Mutating a minibinder against the sensor of an ECF-type sigma factor

The target is the sensor of an ECF-type sigma factor, possibly just one domain of it.

Target sequence: MNNFVKYIILTLLIVAGAKAYSQPPASFRNSKGNFSPYKKIETARENYIDRQLDLSDDESAKFWPLYRQYSQEINSVRKLKRQNMLNNRSKDQIDKDLLYDQQLVDIKRKYTQEFSKILPQAKVNLVFRSESEFRDELIKIYRERGTPD

Starting minibinder: MTLKEELIEAFRLVPSGKPADVAQAKSDFEYLLKNYASDSPEPSEDNKDLAEAAIIGLLAAEAKAAAESS

In silico complex, binder last:
Amino acid sequence: MNNFVKYIILTLLIVAGAKAYSQPPASFRNSKGNFSPYKKIETARENYIDRQLDLSDDESAKFWPLYRQYSQEINSVRKLKRQNMLNNRSKDQIDKDLLYDQQLVDIKRKYTQEFSKILPQAKVNLVFRSESEFRDELIKIYRERGTPD
Amino acid sequence: MTLKEELIEAFRLVPSGKPADVAQAKSDFEYLLKNYASDSPEPSEDNKDLAEAAIIGLLAAEAKAAAESS
């Protein structure tokens, strides 16, 4: 089963790279014609979740705009948390890290409530389980790249 | 040095574009991925977040190295 999920995620990463939508991204890298690696992973995550949820057309139309708002809020706070790590000489670094952790919890609580308004409870649970599965398998894939091939 | 400190140093190397710095950053990200859960049988959410950040850094370093080679 882990090999099957790993194969699915690898395939989704390849497809996402070929079919990533052209956004006017504010890329900080000098990559010609390529979107940022973060966008590629983000697209693959959405495709994985979509395959797991088997949403109706009505559910899909309501869910995806909401999930993207959630993802943007989470990623914004994660970016600030990472930038705070780079500022490790600041006297308030620990307090800011705790603040960002609290903000991440608050965002997840808010959007759990919003997802529950449009999806059955089983599908709401599956959203977060699928996110966790995607992250765990992504980490496995990239750790195995560094092991003896 | 903590995993967070190692991640910080690796991210500082990627923008330089120097092949040695990019290769070092790639090596540092790979090390982080191998060791993100070394102190616990169940990695924390923070450690999983650090591992995902290391993957993003690895992909950025690989893209930088490919651009320098072409």

Every structure, gain, loss and neutral result here is a computational estimate rather than a measurement.

The first design is D46E/L59P, both in binder helix 3. D46 forms a salt bridge with the target's K81, and L59 sits against its P37, I41 and Y142. The pair ranks far worse than the start, with no reliable binding mode. Proline probably disrupts the helix, though D46E may contribute.

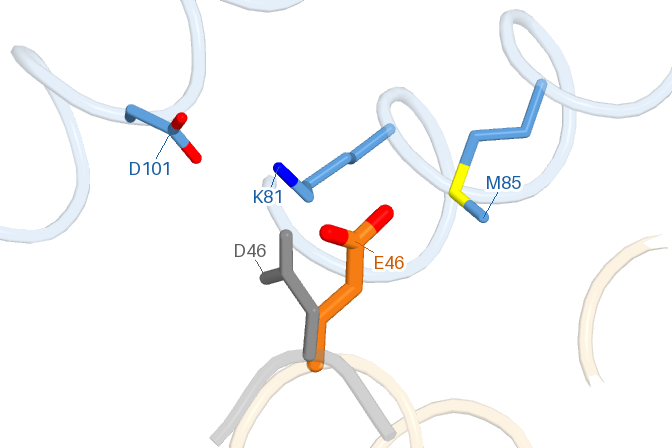
D46E near target K81, M85 and D101, with the old side chain gray, the new one orange and target residues blue. These views use one predicted model apiece and draw its polar contacts as dashes; a bond that most other predictions lack is treated as absent in the text.

E45P/L59S replaces that leucine again, along with E45, which pairs with the target's R135. Predicted binding is weaker, and the binder's placement is uncertain. Serine likely covers the nonpolar patch poorly, while proline cannot keep the salt bridge.

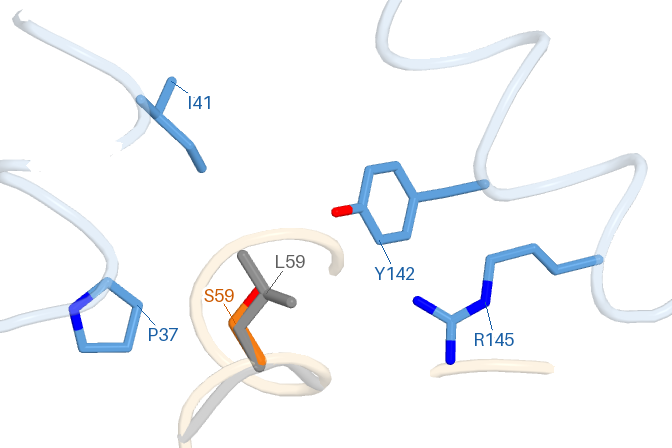
L59S overlaid on the earlier pose, beside target P37, I41, Y142 and R145.

F11Y/A51L changes a helix 1 phenylalanine with no consistent contact and a helix 3 alanine touching the target's I139. It ranks better and becomes the incumbent. The binder shifts, Y11 meets target M85 and L86, L51 stays against I139, and binder R12 hydrogen-bonds to target N88. Added nonpolar contact plausibly helps, through either mutation.

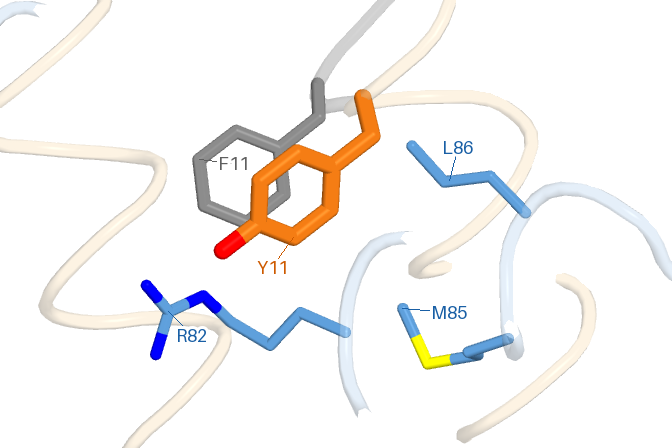
F11Y beside target R82, M85 and L86.

In helix 2, E30M/K34Y replaces a glutamate with no lasting contact and a lysine that grazes the target's R143 and G146 to P148. The result is a large predicted loss. Y34 lies along G146 to P148, M30 only brushes the target, and binder R12 loses its bond to N88. These changes don't readily explain so large a drop.

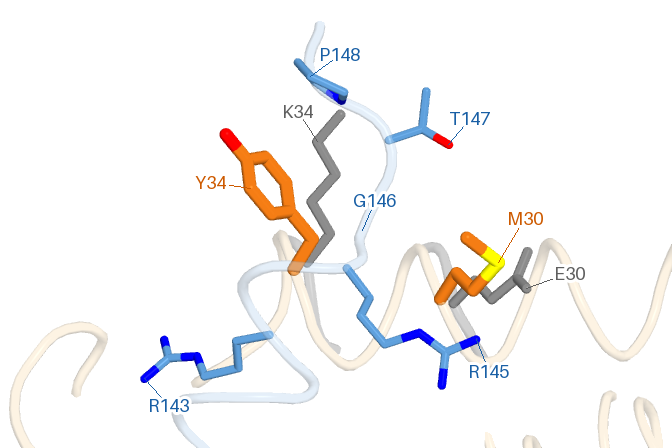
K34Y and E30M near target R143, R145, G146, T147 and P148.

K34V/E52Q changes the same lysine plus E52, a helix 3 salt-bridge partner of the target's R135. This ranks worse. V34 touches target G146, while Q52 stays against R135 without the charge pairing, a possible source of the loss.

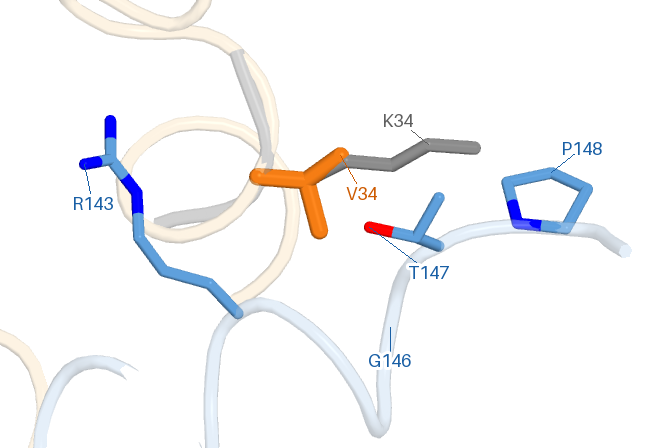
K34V near target R143, G146, T147 and P148.

K48N/E52D shortens two helix 3 side chains. Both originally touch the target's R135, and K48 also contacts I139 and pairs with D136. Predicted binding is much weaker, and no dependable pose emerges. Asparagine loses the charge, aspartate may lack the reach, and both are poorer helix formers.

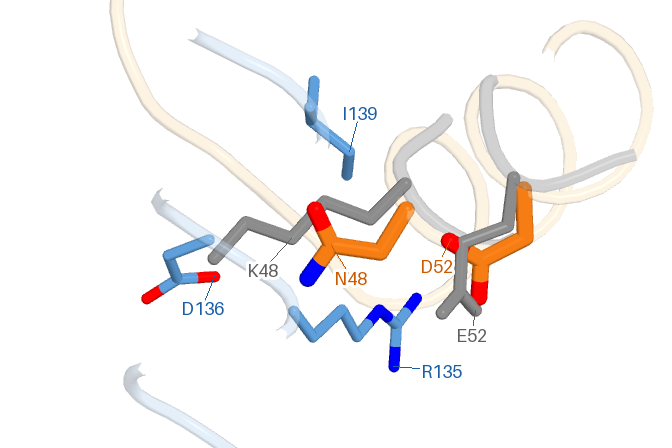
E52D and K48N overlaid on the earlier pose, near target R135, D136 and I139.

Next comes L33Y/K34Q/E42R/L59D. In helix 2, L33 contacts the target's R143, K34 skims the surface, and E42 has no regular partner; L59 occupies its nonpolar patch. The set is predicted to destabilize the complex greatly, leaving the pose unresolved. Burying a charge at 59 is a likely culprit, though none of the four is isolated.

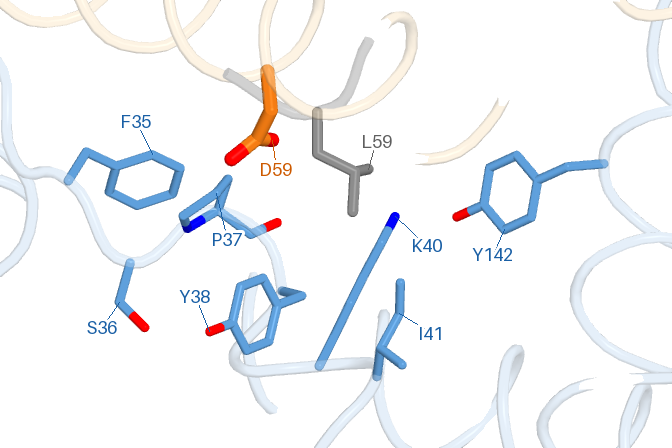
L59D overlaid on the earlier pose, among target residues including P37, Y38, I41 and Y142.

I8M/E52Q again neutralizes R135's partner, and changes a helix 1 isoleucine resting on the target's M85, L86 and N88. It is a predicted loss. M8 no longer reaches L86, and Q52 again lacks the salt bridge. Two losses sharing E52Q suggest the charge helps in this pose, but neither tests it alone.

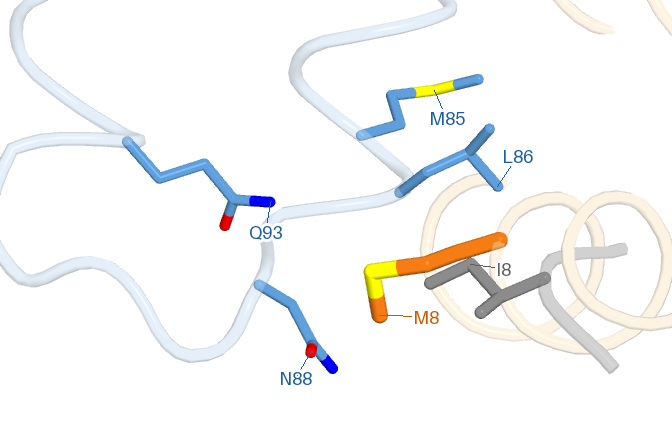
I8M beside target M85, L86, N88 and Q93.

A37I/P43L alters a helix 2 alanine and a loop proline, both at the fringe of the target's R143. Predicted binding is stronger, so both are kept. I37 makes a backbone hydrogen bond with R143, while L43 has no persistent contact. The binder shifts, letting its Y11 hydrogen-bond to target R82 and its R12 to the L86 backbone. The benefit may come from this reseating.

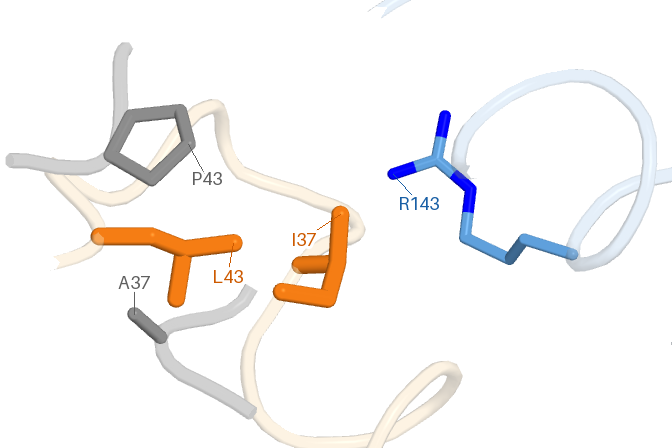
A37I and P43L near target R143, with the old binder overlaid on the new pose.

P15V/A60E replaces a helix 1 proline without a stable contact and a helix 3 alanine against the target's P37. It ranks far better and is the new incumbent. V15 reaches target L86, E60 keeps the P37 contact, and binder A63 joins it there. Extra nonpolar contact at both sites, and perhaps a more regular helix 1, could account for the gain.

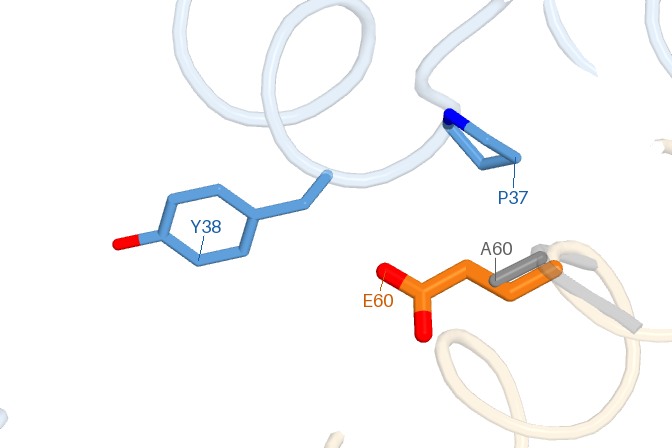
A60E beside target P37 and Y38.

K34F/L51I changes the lysine, now just brushing the target's R143, and the leucine on its I139. Predicted binding is essentially unchanged, and the incumbent stays. F34 touches target T147 and I51 still meets I139. Position 51 apparently accepts either branched side chain, and an aromatic at 34 is not necessarily harmful.

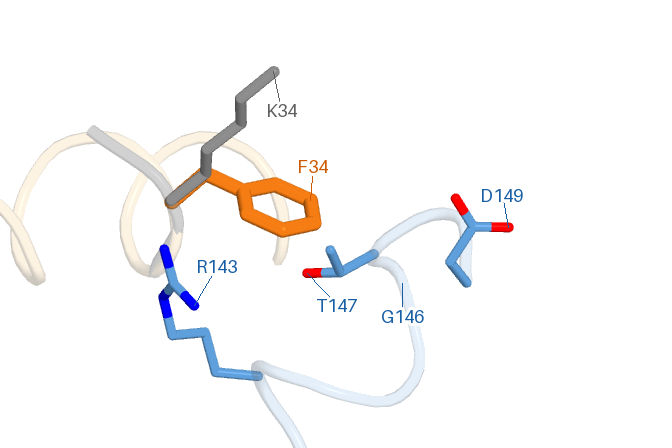
K34F near target R143, G146, T147 and D149.

A53P/I55L falls in the middle of helix 3, where A53 touches the target's R82 and I55 its L138, I139 and Y142. A large predicted loss follows. P53 still meets R82, but L55 misses L138, and binder K4 and D46 lose target M85. Proline probably distorts the helix, though the leucine may also fit less well.

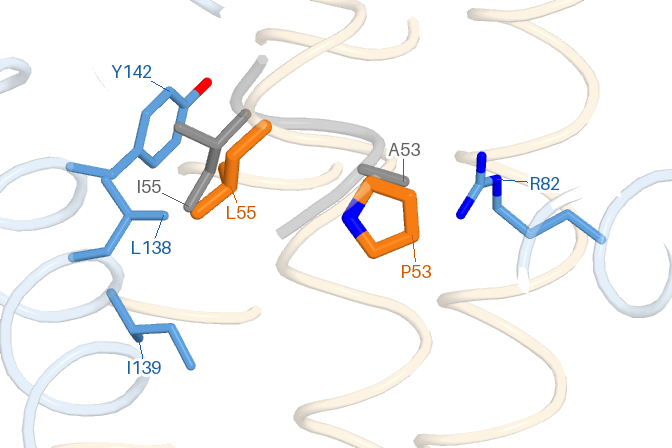
I55L and A53P with target R82, L138, I139 and Y142.

E30M/L32I/S40L/A54G makes three mutations in helix 2 and one in helix 3. E30 grazes the target's G146, and the others have no consistent contact. The combination is predicted to stabilize the complex, and all four carry forward. M30 now covers target Y142, R143 and G146, and L40 covers D136, I139 and K140, while I32 and G54 stay out of contact. Binder E60 also gains hydrogen bonds to target S36 and the Y38 backbone. Broader packing by helix 2 is a reasonable explanation, but E30M also appeared in a much weaker-ranked design, so context seems to matter.

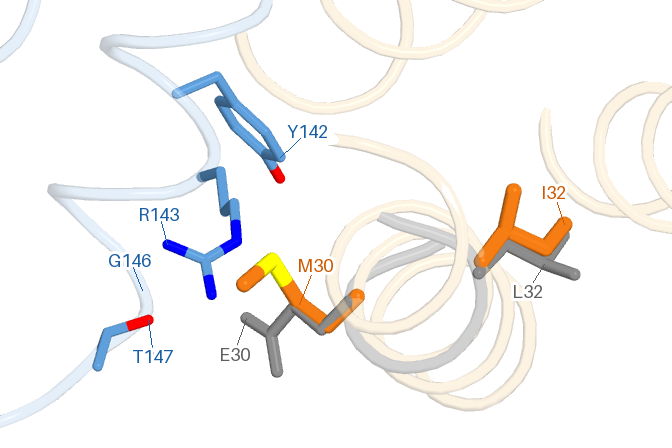
E30M and L32I with target Y142, R143, G146 and T147.

Y11D/I56L replaces the tyrosine, which touches the target's R82 and L86, and a helix 3 isoleucine against its Y38. It ranks far worse. D11 forms a salt bridge with R82 and L56 adds target I41, but binder D49 and L50 lose R82, and E60 loses S36. The new ion pair may be a poor substitute for the ring and the contacts around it.

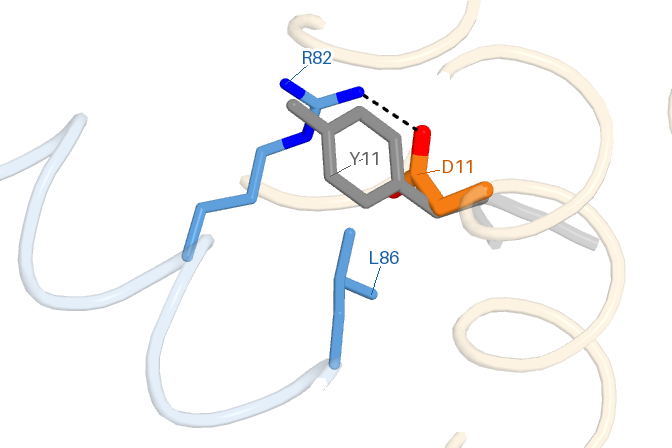
Y11D beside target R82 and L86.

I8W/I37Q/K48Q/A66Q spans all three helices. I8 touches the target's M85, I37 its K140 and R143, and K48 its R135 and D136, while A66 skims K19. Predicted binding weakens. W8 spreads over M85, L86 and N88, Q48 hydrogen-bonds to R135, and Q66 stays peripheral. However, Q37 misses K140, the D136 salt bridge disappears, and binder L40 leaves D136 and I139, which may outweigh the additions.

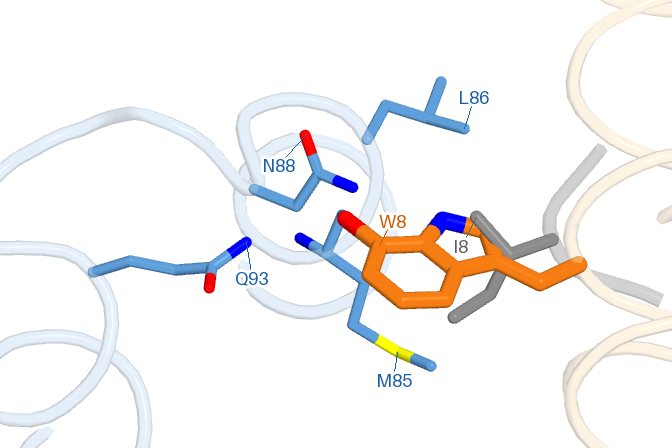
I8W beside target M85, L86, N88 and Q93.

R12L/L58M changes the helix 1 arginine bonded to the target's L86 backbone and a helix 3 leucine at the edge of its Y142. The predicted loss is large, with no trustworthy pose. Leucine's side chain cannot make that hydrogen bond, which may matter more than the marginal contact at 58.

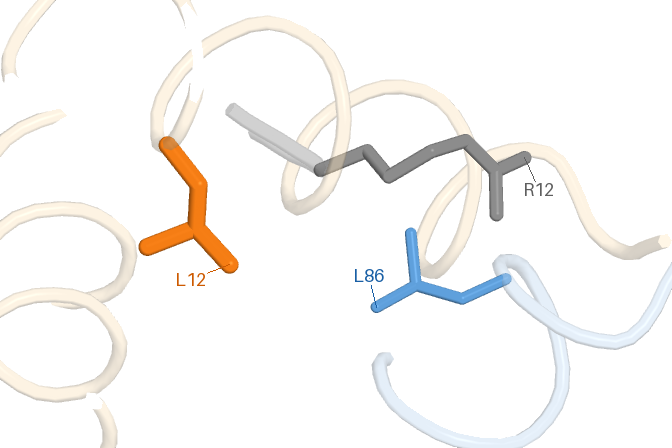
R12L overlaid on the earlier pose, beside target L86.

R12Y/E52Y replaces the same arginine and E52, which now lies against the target's R135 without a salt bridge. This ranks far worse, and the binder finds no well-defined position. Both R12 replacements are consistent with a role for its long, hydrogen-bonding side chain, though Y52 could also crowd the interface.

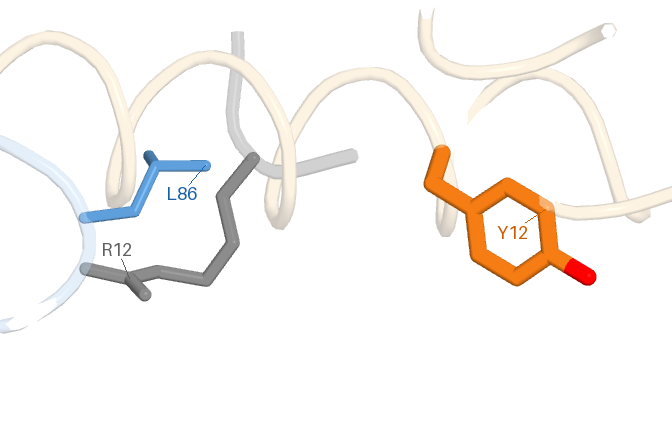
R12Y overlaid on the earlier pose, beside target L86.

The best design overall carries F11Y/P15V/E30M/L32I/A37I/S40L/P43L/A51L/A54G/A60E. It ranks far better than the start, with a confidently predicted interface.

Final sequence: MTLKEELIEAYRLVVSGKPADVAQAKSDFMYILKNYISDLPELSEDNKDLLEAGIIGLLEAEAKAAAESS

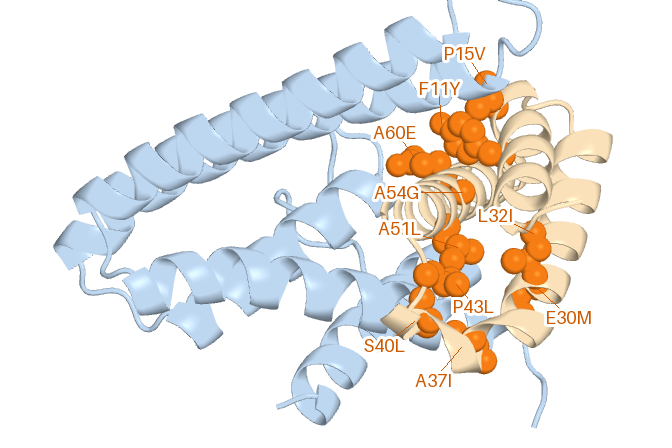
The final complex, with the target pale blue, the binder pale orange and mutated side chains as orange spheres.

The predictions favor an intact helix 3 with nonpolar side chains along the target: binder L51 and I55 on target I139, I56 on Y38, and L59 on P37 and Y142. Around these sit charged and polar contacts, with binder E45 and E52 at target R135, K48 at D136, D49 at R82, E62 at R145, and E60 at S36 and Y38.

In helix 1, they favor nonpolar I8 and V15 on the target's M85 and L86, an aromatic hydrogen bonder at 11 for R82, and arginine at 12 for the L86 backbone. In helix 2, they favor hydrophobic M30, L33, I37 and L40 along the target's D136 to G146 stretch, while position 34 shows no clear benefit from mutation.

The predictions argue against prolines in helix 3, polar or charged residues at 59, and replacing R12, K48 or E52. Every design combines mutations, so these single-position preferences remain inferences.